# Fitting a minibinder to a pyridoxamine 5'-phosphate oxidase family protein

The surface this binder covers combines a face of β-strands, an adjoining helical patch rich in nonpolar side chains, and a loop rich in proline and glycine. It belongs to a pyridoxamine 5'-phosphate oxidase family protein from a Myxococcales bacterium. The binder, a helical protein of 91 residues, meets it with helices 1 and 4.

Target sequence: MDKVDIAAFLELGLGVFVGTRDAQRVPHGVSGSAVKLLSEGRAVVYVPEHECAQAVANVLDNGAIAVLFDQPTTHRGYQLKGRVTAVRAETAEEAEEVRAFVGRLMAEYAVIGVAPEVIERLVFSPCRAIEFAYDEVYEQTPGPGAGKAVQSTGDA

Starting binder: MSAIEILKQILNLIFGFMIDDDEEAVKKLRKLVKKNADEIEDIAELLEEAFDKYDENDDDDDEEREREIDSVMTKVYQRAFLILLKELQNQ

Modelled complex:
Amino acid sequence: MDKVDIAAFLELGLGVFVGTRDAQRVPHGVSGSAVKLLSEGRAVVYVPEHECAQAVANVLDNGAIAVLFDQPTTHRGYQLKGRVTAVRAETAEEAEEVRAFVGRLMAEYAVIGVAPEVIERLVFSPCRAIEFAYDEVYEQTPGPGAGKAVQSTGDA
Amino acid sequence: MSAIEILKQILNLIFGFMIDDDEEAVKKLRKLVKKNADEIEDIAELLEEAFDKYDENDDDDDEEREREIDSVMTKVYQRAFLILLKELQNQ
């Protein structure tokens, strides 16, 4: 199994996307603002409060979550897949971390011609924090390795 | 239905598909593309490629089939999201 330093990858400018499903397995996707590793197979994803209601309802129903993050300029990406352990408000420290994460994403999209204000409208607001335990990590860069399981190295 | 609304629905279905590989998400994507091809012309070809990969791998449970479909679906979501951002920028 290939090894990947996910913690180092998360320091790049990345778009964040969250997949959930309801009790009838109807899928729902929403953009996240940031993702952070906590420890040993644990992470938190931040979803704008204005956009989070369906995702929160879904994870409270069944716990299933997938979080994809990719770099706009290279298309490199990974997915963490697992189960939600807590839904809570972001802290003031987390809000600062989200701002920094989104700032790196804005810089990435500026390189390819997307104005920072567009990114700010989609992914930057007070956020809901969704903690989850993940036990699957997948390569998501388009190409022959997409969907392949990888092993995370480099803890938070 | 506007291009922005169509792209949001496509992204929603692709993100959900990543959790479950759900046949229902694929069926909804086909219907959405068929009804709205003119508005999403830029990604319609990628979606048709994804549908072709999904259809040609009739041997269910094939790990390579799943990886190929995931690869094409990843291309679709990346392209669709970029187009969505550019449409929002032009509003």
């Amino acid at each position: 199994m290939d090894k990947v330093d996910i913690a180092a990858f998360l320091e790049l400018g990345l778009g964040v996307f969250v997949g959930t499903r309801d009790a009838q397995r109807v899928p729902h996707g929403v953009s996240g603002s940031a993702v952070k590793l906590l420890s040993e197979g644990r992470a938190v994803v931040y979803v704008p409060e204005h956009e989070c209601a369906q995702a929160v309802a879904n994870v409270l129903d069944n716990g299933a979550i997938a979080v994809l993050f990719d770099q706009p300029t290279t298309h490199r990406g990974y997915q963490l897949k697992g189960r939600v352990t807590a839904v809570r408000a972001e802290t003031a420290e987390e809000a600062e971390e989200v701002r920094a994460f989104v700032g790196r994403l804005m810089a990435e999209y500026a390189v390819i011609g997307v104005a920072p204000e567009v990114i700010e409208r989609l992914v930057f607001s007070p956020c809901r924090a969704i903690e989850f335990a993940y036990d699957e990590v997948y390569e998501q860069t388009p190409g022959p390795g997409a969907g392949k399981a990888v092993q995370s190295t480099g803890d938070a | 239905m506007s291009a922005i609304e169509i792209l949001k629905q496509i992204l929603n279905l692709i993100f959900g598909f990543m959790i479950d590989d759900d046949e229902e998400a694929v069926k909804k994507l086909r219907k959405l593309v068929k009804k709205n091809a003119d508005e999403i012309e830029d990604i319609a070809e990628l979606l048709e490629e994804a549908f072709d990969k999904y259809d040609e791998n009739d041997d269910d449970d094939d790990e390579e089939r799943e990886r190929e479909i995931d690869s094409v679906m990843t291309k679709v979501y990346q392209r669709a999201f970029l187009i969505l951002l550019k449409e929002l920028q032009n509003q």

All structures and outcomes here are computed predictions, not measurements. Each mutant is made from the running best and compared with it, and mutations always refer to the binder.

## Y77W+L85I

With Y77W+L85I, predicted binding is far weaker. In helix 4 of the starting binder, Y77 rests on target F17 and L68 and hydrogen-bonds to target D70, while L85 meets target Y109, V114 and I119. The mutant cannot be placed reliably on the target. Tryptophan adds bulk and isoleucine branches closer to the backbone, so either might spoil the fit.

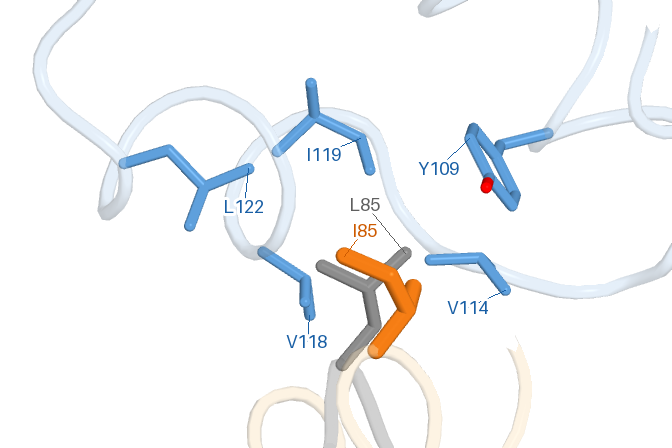
L85I beside target Y109, V114, V118, I119 and L122, with the old side chain gray, the new one orange and target residues blue. The close-ups each come from a single predicted structure, whose polar contacts are dashed; some don't hold up in repeat predictions, and the text doesn't count them.

## Y77F

Y77F makes the modelled interaction stronger. Removing the hydroxyl sacrifices the hydrogen bond to target D70, but the ring stays against target F17 and L68. This nonpolar spot apparently values the ring more than its polar tip. Helix 1 contacts also shift: binder F15 gains target V18 and G19, while binder M18 loses target L68 and K81. Y77F is carried forward.

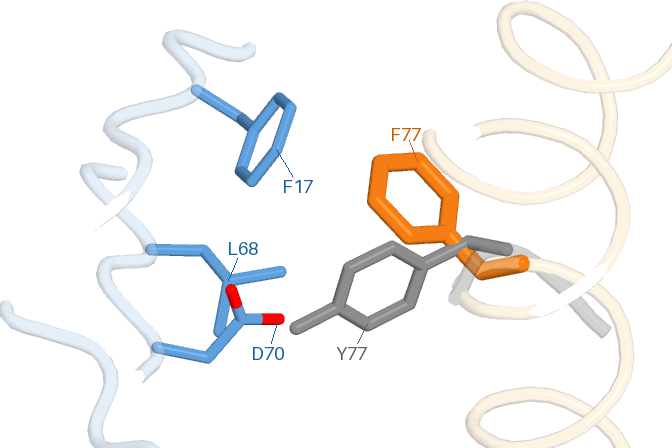
Y77F with target F17, L68 and D70.

## D70I+S71P

The D70I+S71P mutant is predicted to bind worse. Both positions lie in helix 4, facing the target's loop. Isoleucine adds target G147 to the existing contact with A146, but proline loses serine's hydrogen bond to the backbone of target G143. That loss, and proline's tendency to distort helices, are plausible causes, although neither mutation is tested alone.

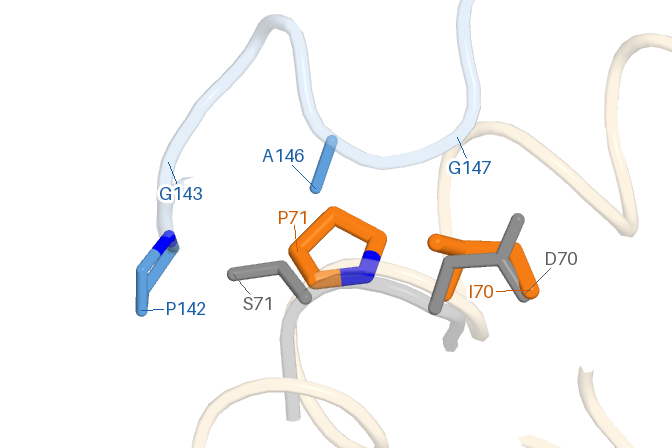
D70I+S71P with target P142, G143, A146 and G147.

## Q78T

Predicted affinity falls sharply with Q78T. From helix 4, the glutamine hydrogen-bonds to both the backbone and side chain of target H75 and lies against target P142. With threonine, no dependable bound arrangement emerges. Threonine is also polar, but probably too short to reach the same partners.

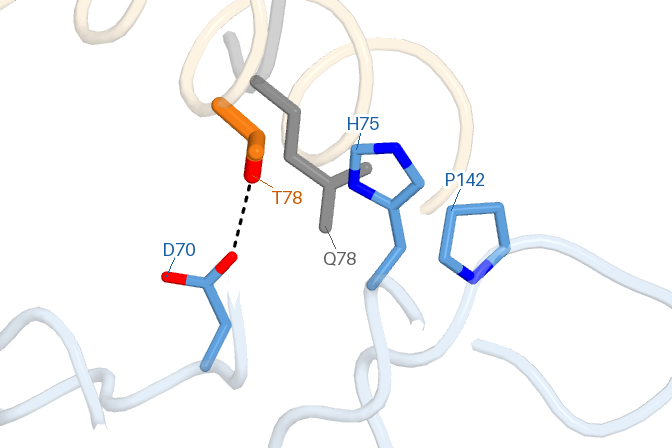
Q78T with target D70, H75 and P142.

## F15L

F15L is predicted to bind better. The helix 1 phenylalanine spreads over target F17, V18, G19, G29 and L68, whereas leucine keeps only G29. Elsewhere, binder M18 regains target L68, and binder K86 reaches target V114. A more compact side chain may let its neighbours settle against the target, offsetting its own lost contacts. F15L joins the running best.

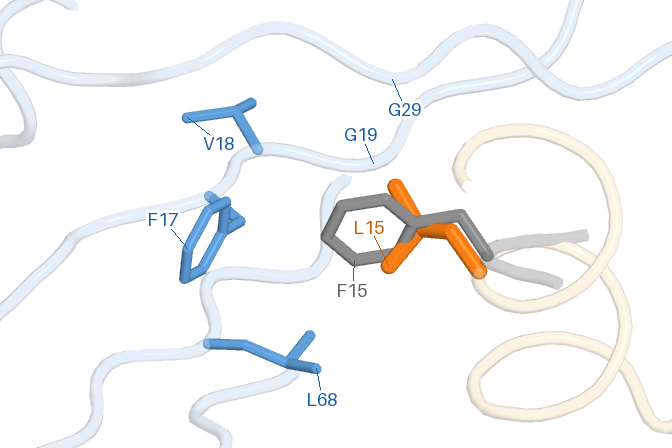
F15L with target F17, V18, G19, G29 and L68.

## L11K

The modelled interaction gets much weaker with L11K. Binder L11, in helix 1, has no lasting contact with the target, yet the lysine mutant yields no trustworthy complex. Lost contacts cannot explain this. The leucine may support the binder's own core, or a charge may be unwelcome so near the interface.

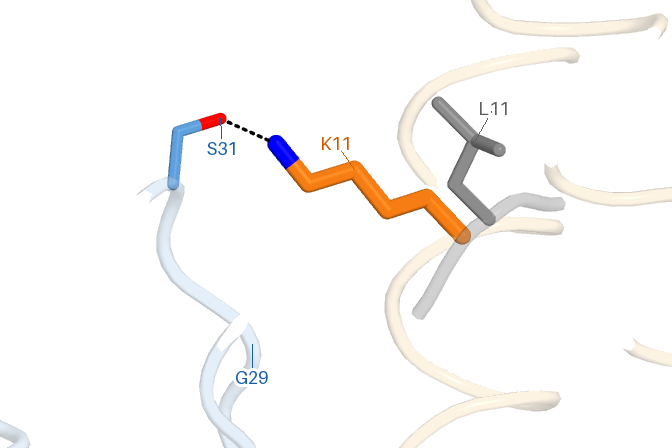
L11K near target G29 and S31.

## D22F+T74H

For D22F+T74H, predicted binding is weaker. Binder loop residue D22 only grazes target P27, and phenylalanine finds no regular partner. In helix 4, histidine keeps threonine's contact with target P142, adds L68 and Q140, and hydrogen-bonds to target D70 and the Q140 backbone.

Meanwhile, binder D20 loses its salt bridge to target R21, and binder I19 switches its backbone hydrogen bond from target K81 to R21. The local gains may come at the expense of helix 1, though the two mutations cannot be separated.

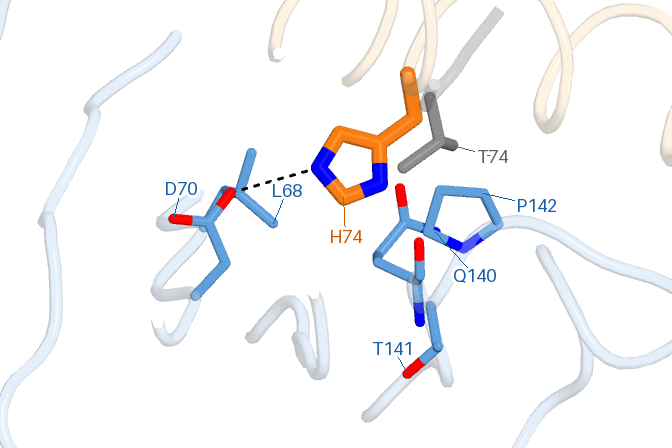
T74H with target L68, D70, Q140, T141 and P142.

## L15M

L15M lowers predicted affinity. Methionine extends beyond leucine's contact with target G29 to F17, V18 and G19, recovering much of the original phenylalanine's footprint. Binder Q78 also gains a hydrogen bond to target D70. Again, broader contact from position 15 is no advantage, perhaps because a longer side chain crowds the strands in this design.

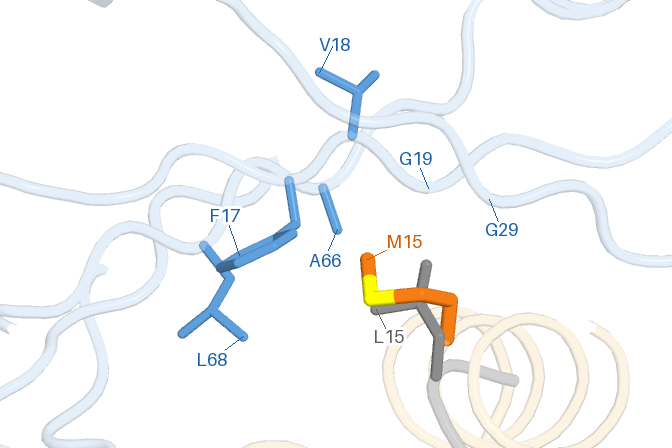
L15M with target F17, V18, G19, G29, A66 and L68.

## D42P

With D42P, the binder is predicted to bind worse. Neither residue engages the target from this helix 3 position, and the one gain, a hydrogen bond from binder Q78 to target D70, does not explain the result. Proline lacks a backbone amide hydrogen and may unsettle the helix.

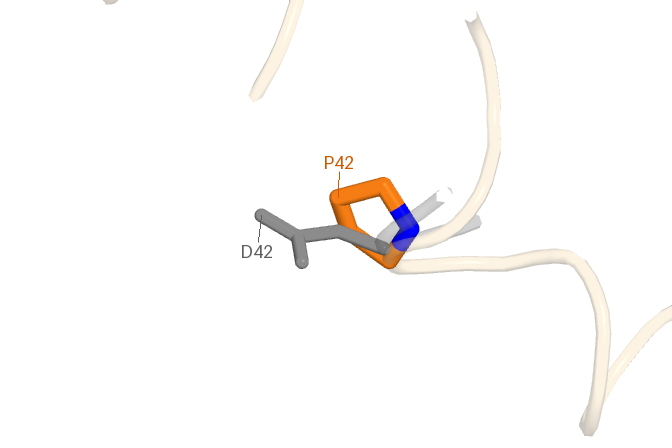
D42P, with no target residue close enough to be drawn.

## E24K

E24K leaves predicted binding essentially unchanged. Neither glutamate nor lysine makes persistent contact with the target from this helix 2 position. Both suit helices and exposure to water, which may explain why the charge reversal is tolerated. The running best keeps E24.

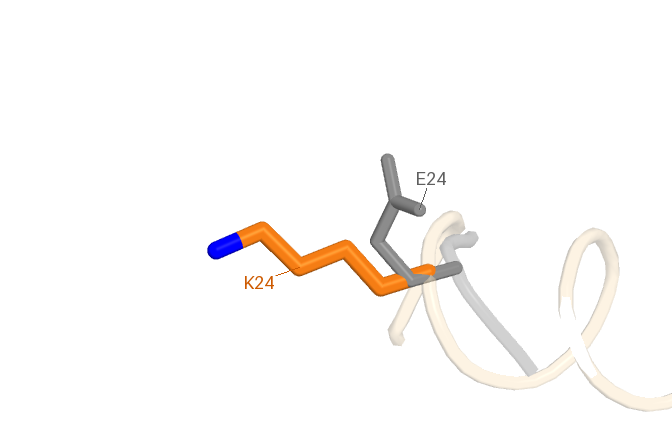
E24K, with no target residue near enough to be shown.

## L85V

Predicted affinity drops steeply with L85V. Leucine reaches target Y109, V114, V118 and I119, but valine retains only V114, and neighbouring binder K86 loses its own contact with that residue. The nonpolar patch seems to need leucine's reach and shape. This fits the earlier mutant containing L85I, although that one also changed position 77.

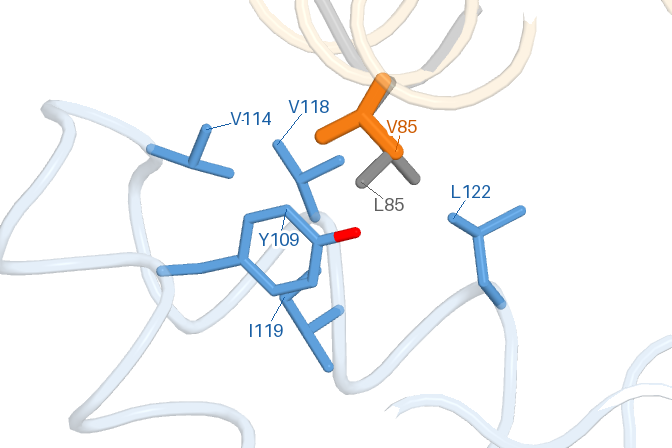
L85V with target Y109, V114, V118, I119 and L122.

## M18F+I19M

The modelled interaction gets stronger with M18F+I19M, both in helix 1. F18 keeps methionine's contact with target L68, adds Q140 and forms a backbone hydrogen bond to target K81. M19 preserves isoleucine's contacts with target G19 and A66 and its backbone bond to K81, while extending to T20, A64 and I65.

Small target residues such as glycine and alanine plausibly leave room for a long, flexible side chain. The credit belongs to the pair, and both mutations are carried forward.

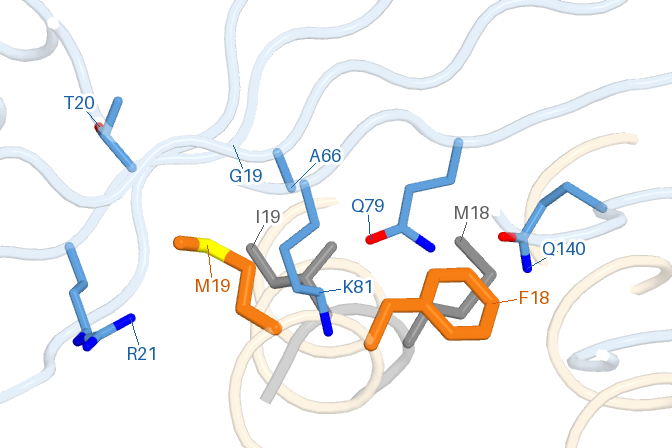
M18F+I19M with target G19, T20, R21, A66, Q79, K81 and Q140.

## L11K+R67E

L11K+R67E is predicted to bind far worse. The lysine merely brushes target F17 and S31. In helix 4, R67 has only fleeting contact with the target loop, whereas glutamate lies against target P144 and G145 and hydrogen-bonds to the G145 backbone. Since L11K was already very costly alone, it is the likelier cause.

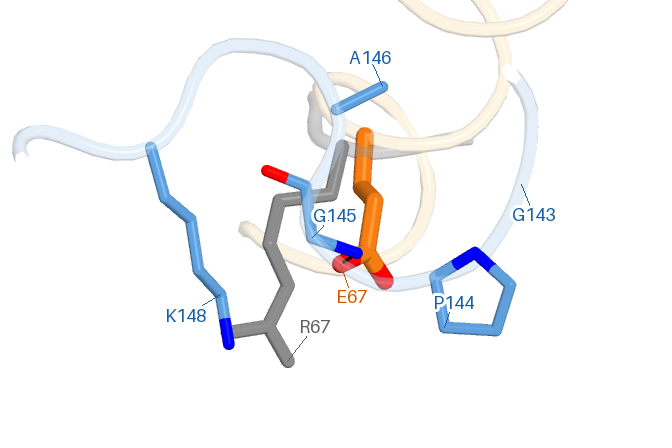
R67E with target G143, P144, G145, A146 and K148.

## L15M+R67E

Predicted affinity stays about level with L15M+R67E. Both leucine and methionine at position 15 now only skim the target's strands, while E67 again meets target P144 and bonds to the G145 backbone. Methionine's earlier penalty is not apparent, perhaps because E67 offsets it or because binder positions 18 and 19 have changed. Neither mutation is kept.

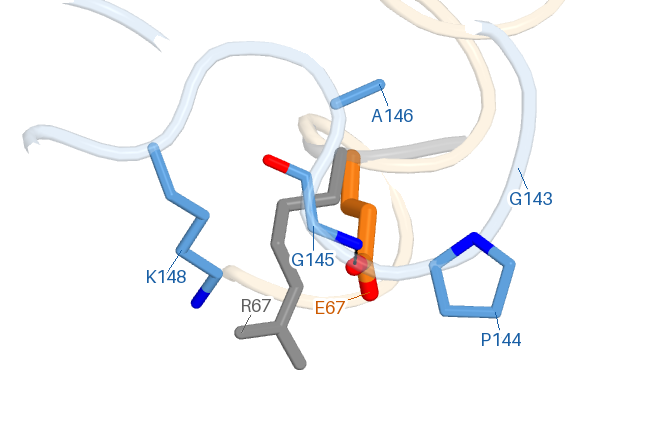
R67E beside the target loop residues G143, P144, G145, A146 and K148.

## R67K+F81Y

R67K+F81Y weakens the modelled interaction. Lysine, like arginine, hardly engages the target loop. In helix 4, tyrosine keeps phenylalanine's contacts with target F17 and Y109 but loses L122, which binder L88 picks up. A hydroxyl may be poorly suited to this nonpolar site, echoing position 77, but R67K could also contribute.

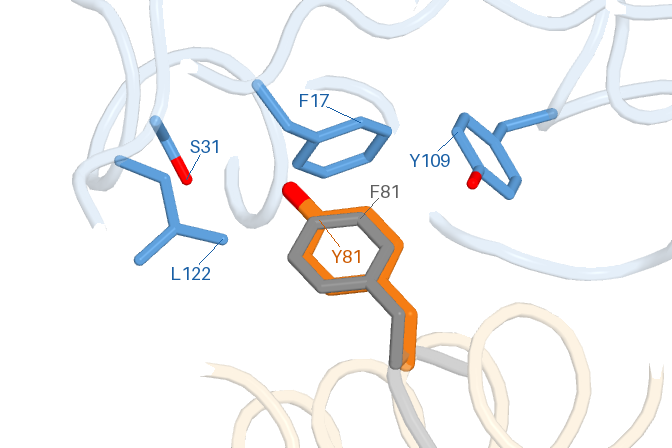
F81Y with target F17, S31, Y109 and L122.

## L82W+K86V

Predicted binding is much weaker for L82W+K86V, both in helix 4. L82 lightly touches target Y109, I112 and V114, and the bulkier tryptophan gains no firmer hold. Valine loses lysine's contact with target V114, probably for lack of reach. Binder F18 also loses target Q140, suggesting a wider disturbance that cannot be assigned to either mutation.

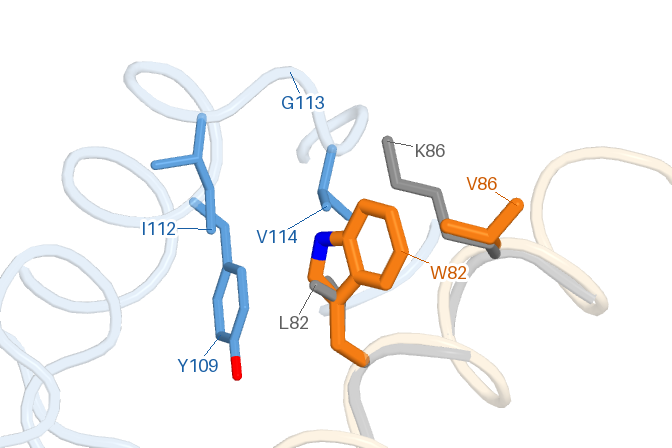
L82W+K86V with target Y109, I112, G113 and V114.

## G16N+F77K

With G16N+F77K, predicted affinity falls a long way. G16, in helix 1, sits at the fringe of target P27, and F77 covers target F17 and L68. The mutant has no reliable placement on the target. Replacing a ring with a charge on a nonpolar surface is a likely cause, though asparagine may also crowd the space that glycine leaves.

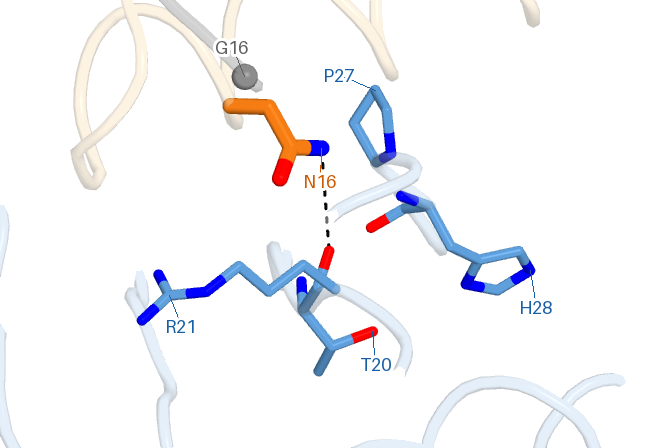
G16N near target T20, R21, P27 and H28.

## R67E

On its own, R67E makes no appreciable difference to predicted binding. Glutamate replaces arginine's glancing contacts with a seat against target P144 and a hydrogen bond to the G145 backbone, and binder E63 gains a salt bridge to target K148. These exposed polar interactions may do little more than replace bonds to water. The neutral result also supports L11K as the damaging half of L11K+R67E. R67 stays.

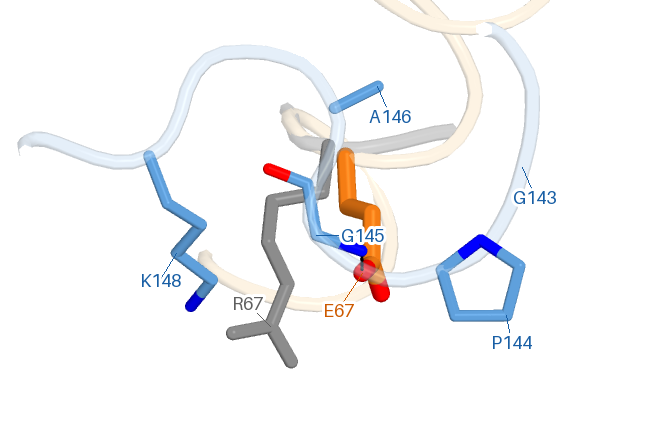
R67E alongside target G143, P144, G145, A146 and K148.

## The best design overall

The best design combines F15L, M18F, I19M and Y77F. It is predicted to bind far better than the starting binder, and its interface is modelled with confidence.

Final binder: MSAIEILKQILNLILGFFMDDDEEAVKKLRKLVKKNADEIEDIAELLEEAFDKYDENDDDDDEEREREIDSVMTKVFQRAFLILLKELQNQ

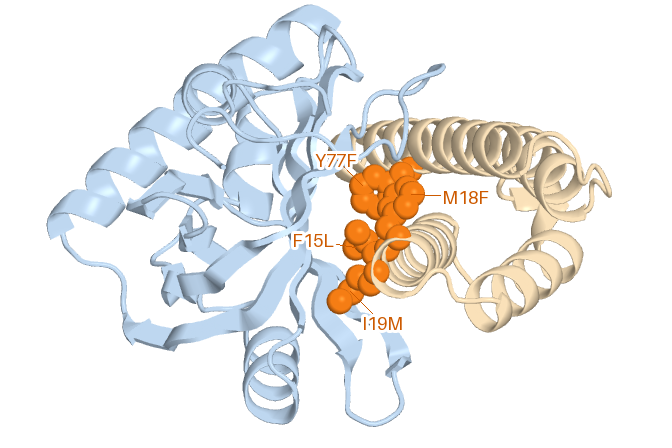
The whole final complex, with the target pale blue, the binder pale orange and side chains that differ from the start as orange spheres.

## What this target wants from a binder

On helix 4, the predictions favor phenylalanine at 77 over target F17 and L68, phenylalanine at 81 beside target Y109 and L122, and leucine at 85 in the target's helical patch. Position 78 appears to need a long polar side chain, glutamine, to reach target H75. Binder S71 and Q89 add hydrogen bonds to the target backbone, though neither is tested alone.

On helix 1, the predictions favor leucine at 11, compact leucine at 15, and the F18 and M19 pair across the target's strands, with binder D20 forming a salt bridge to target R21. Binder positions 24 and 67 tolerate charge reversal.

The predictions argue against shortening 78 or 85, putting lysine at 11, and placing proline at 42. Combined mutants also caution against proline at 71, tryptophan or lysine at 77, tyrosine at 81, and L82W with K86V. Throughout, side chains that match the local shape and polarity fare better in the models than those that simply touch more of the target.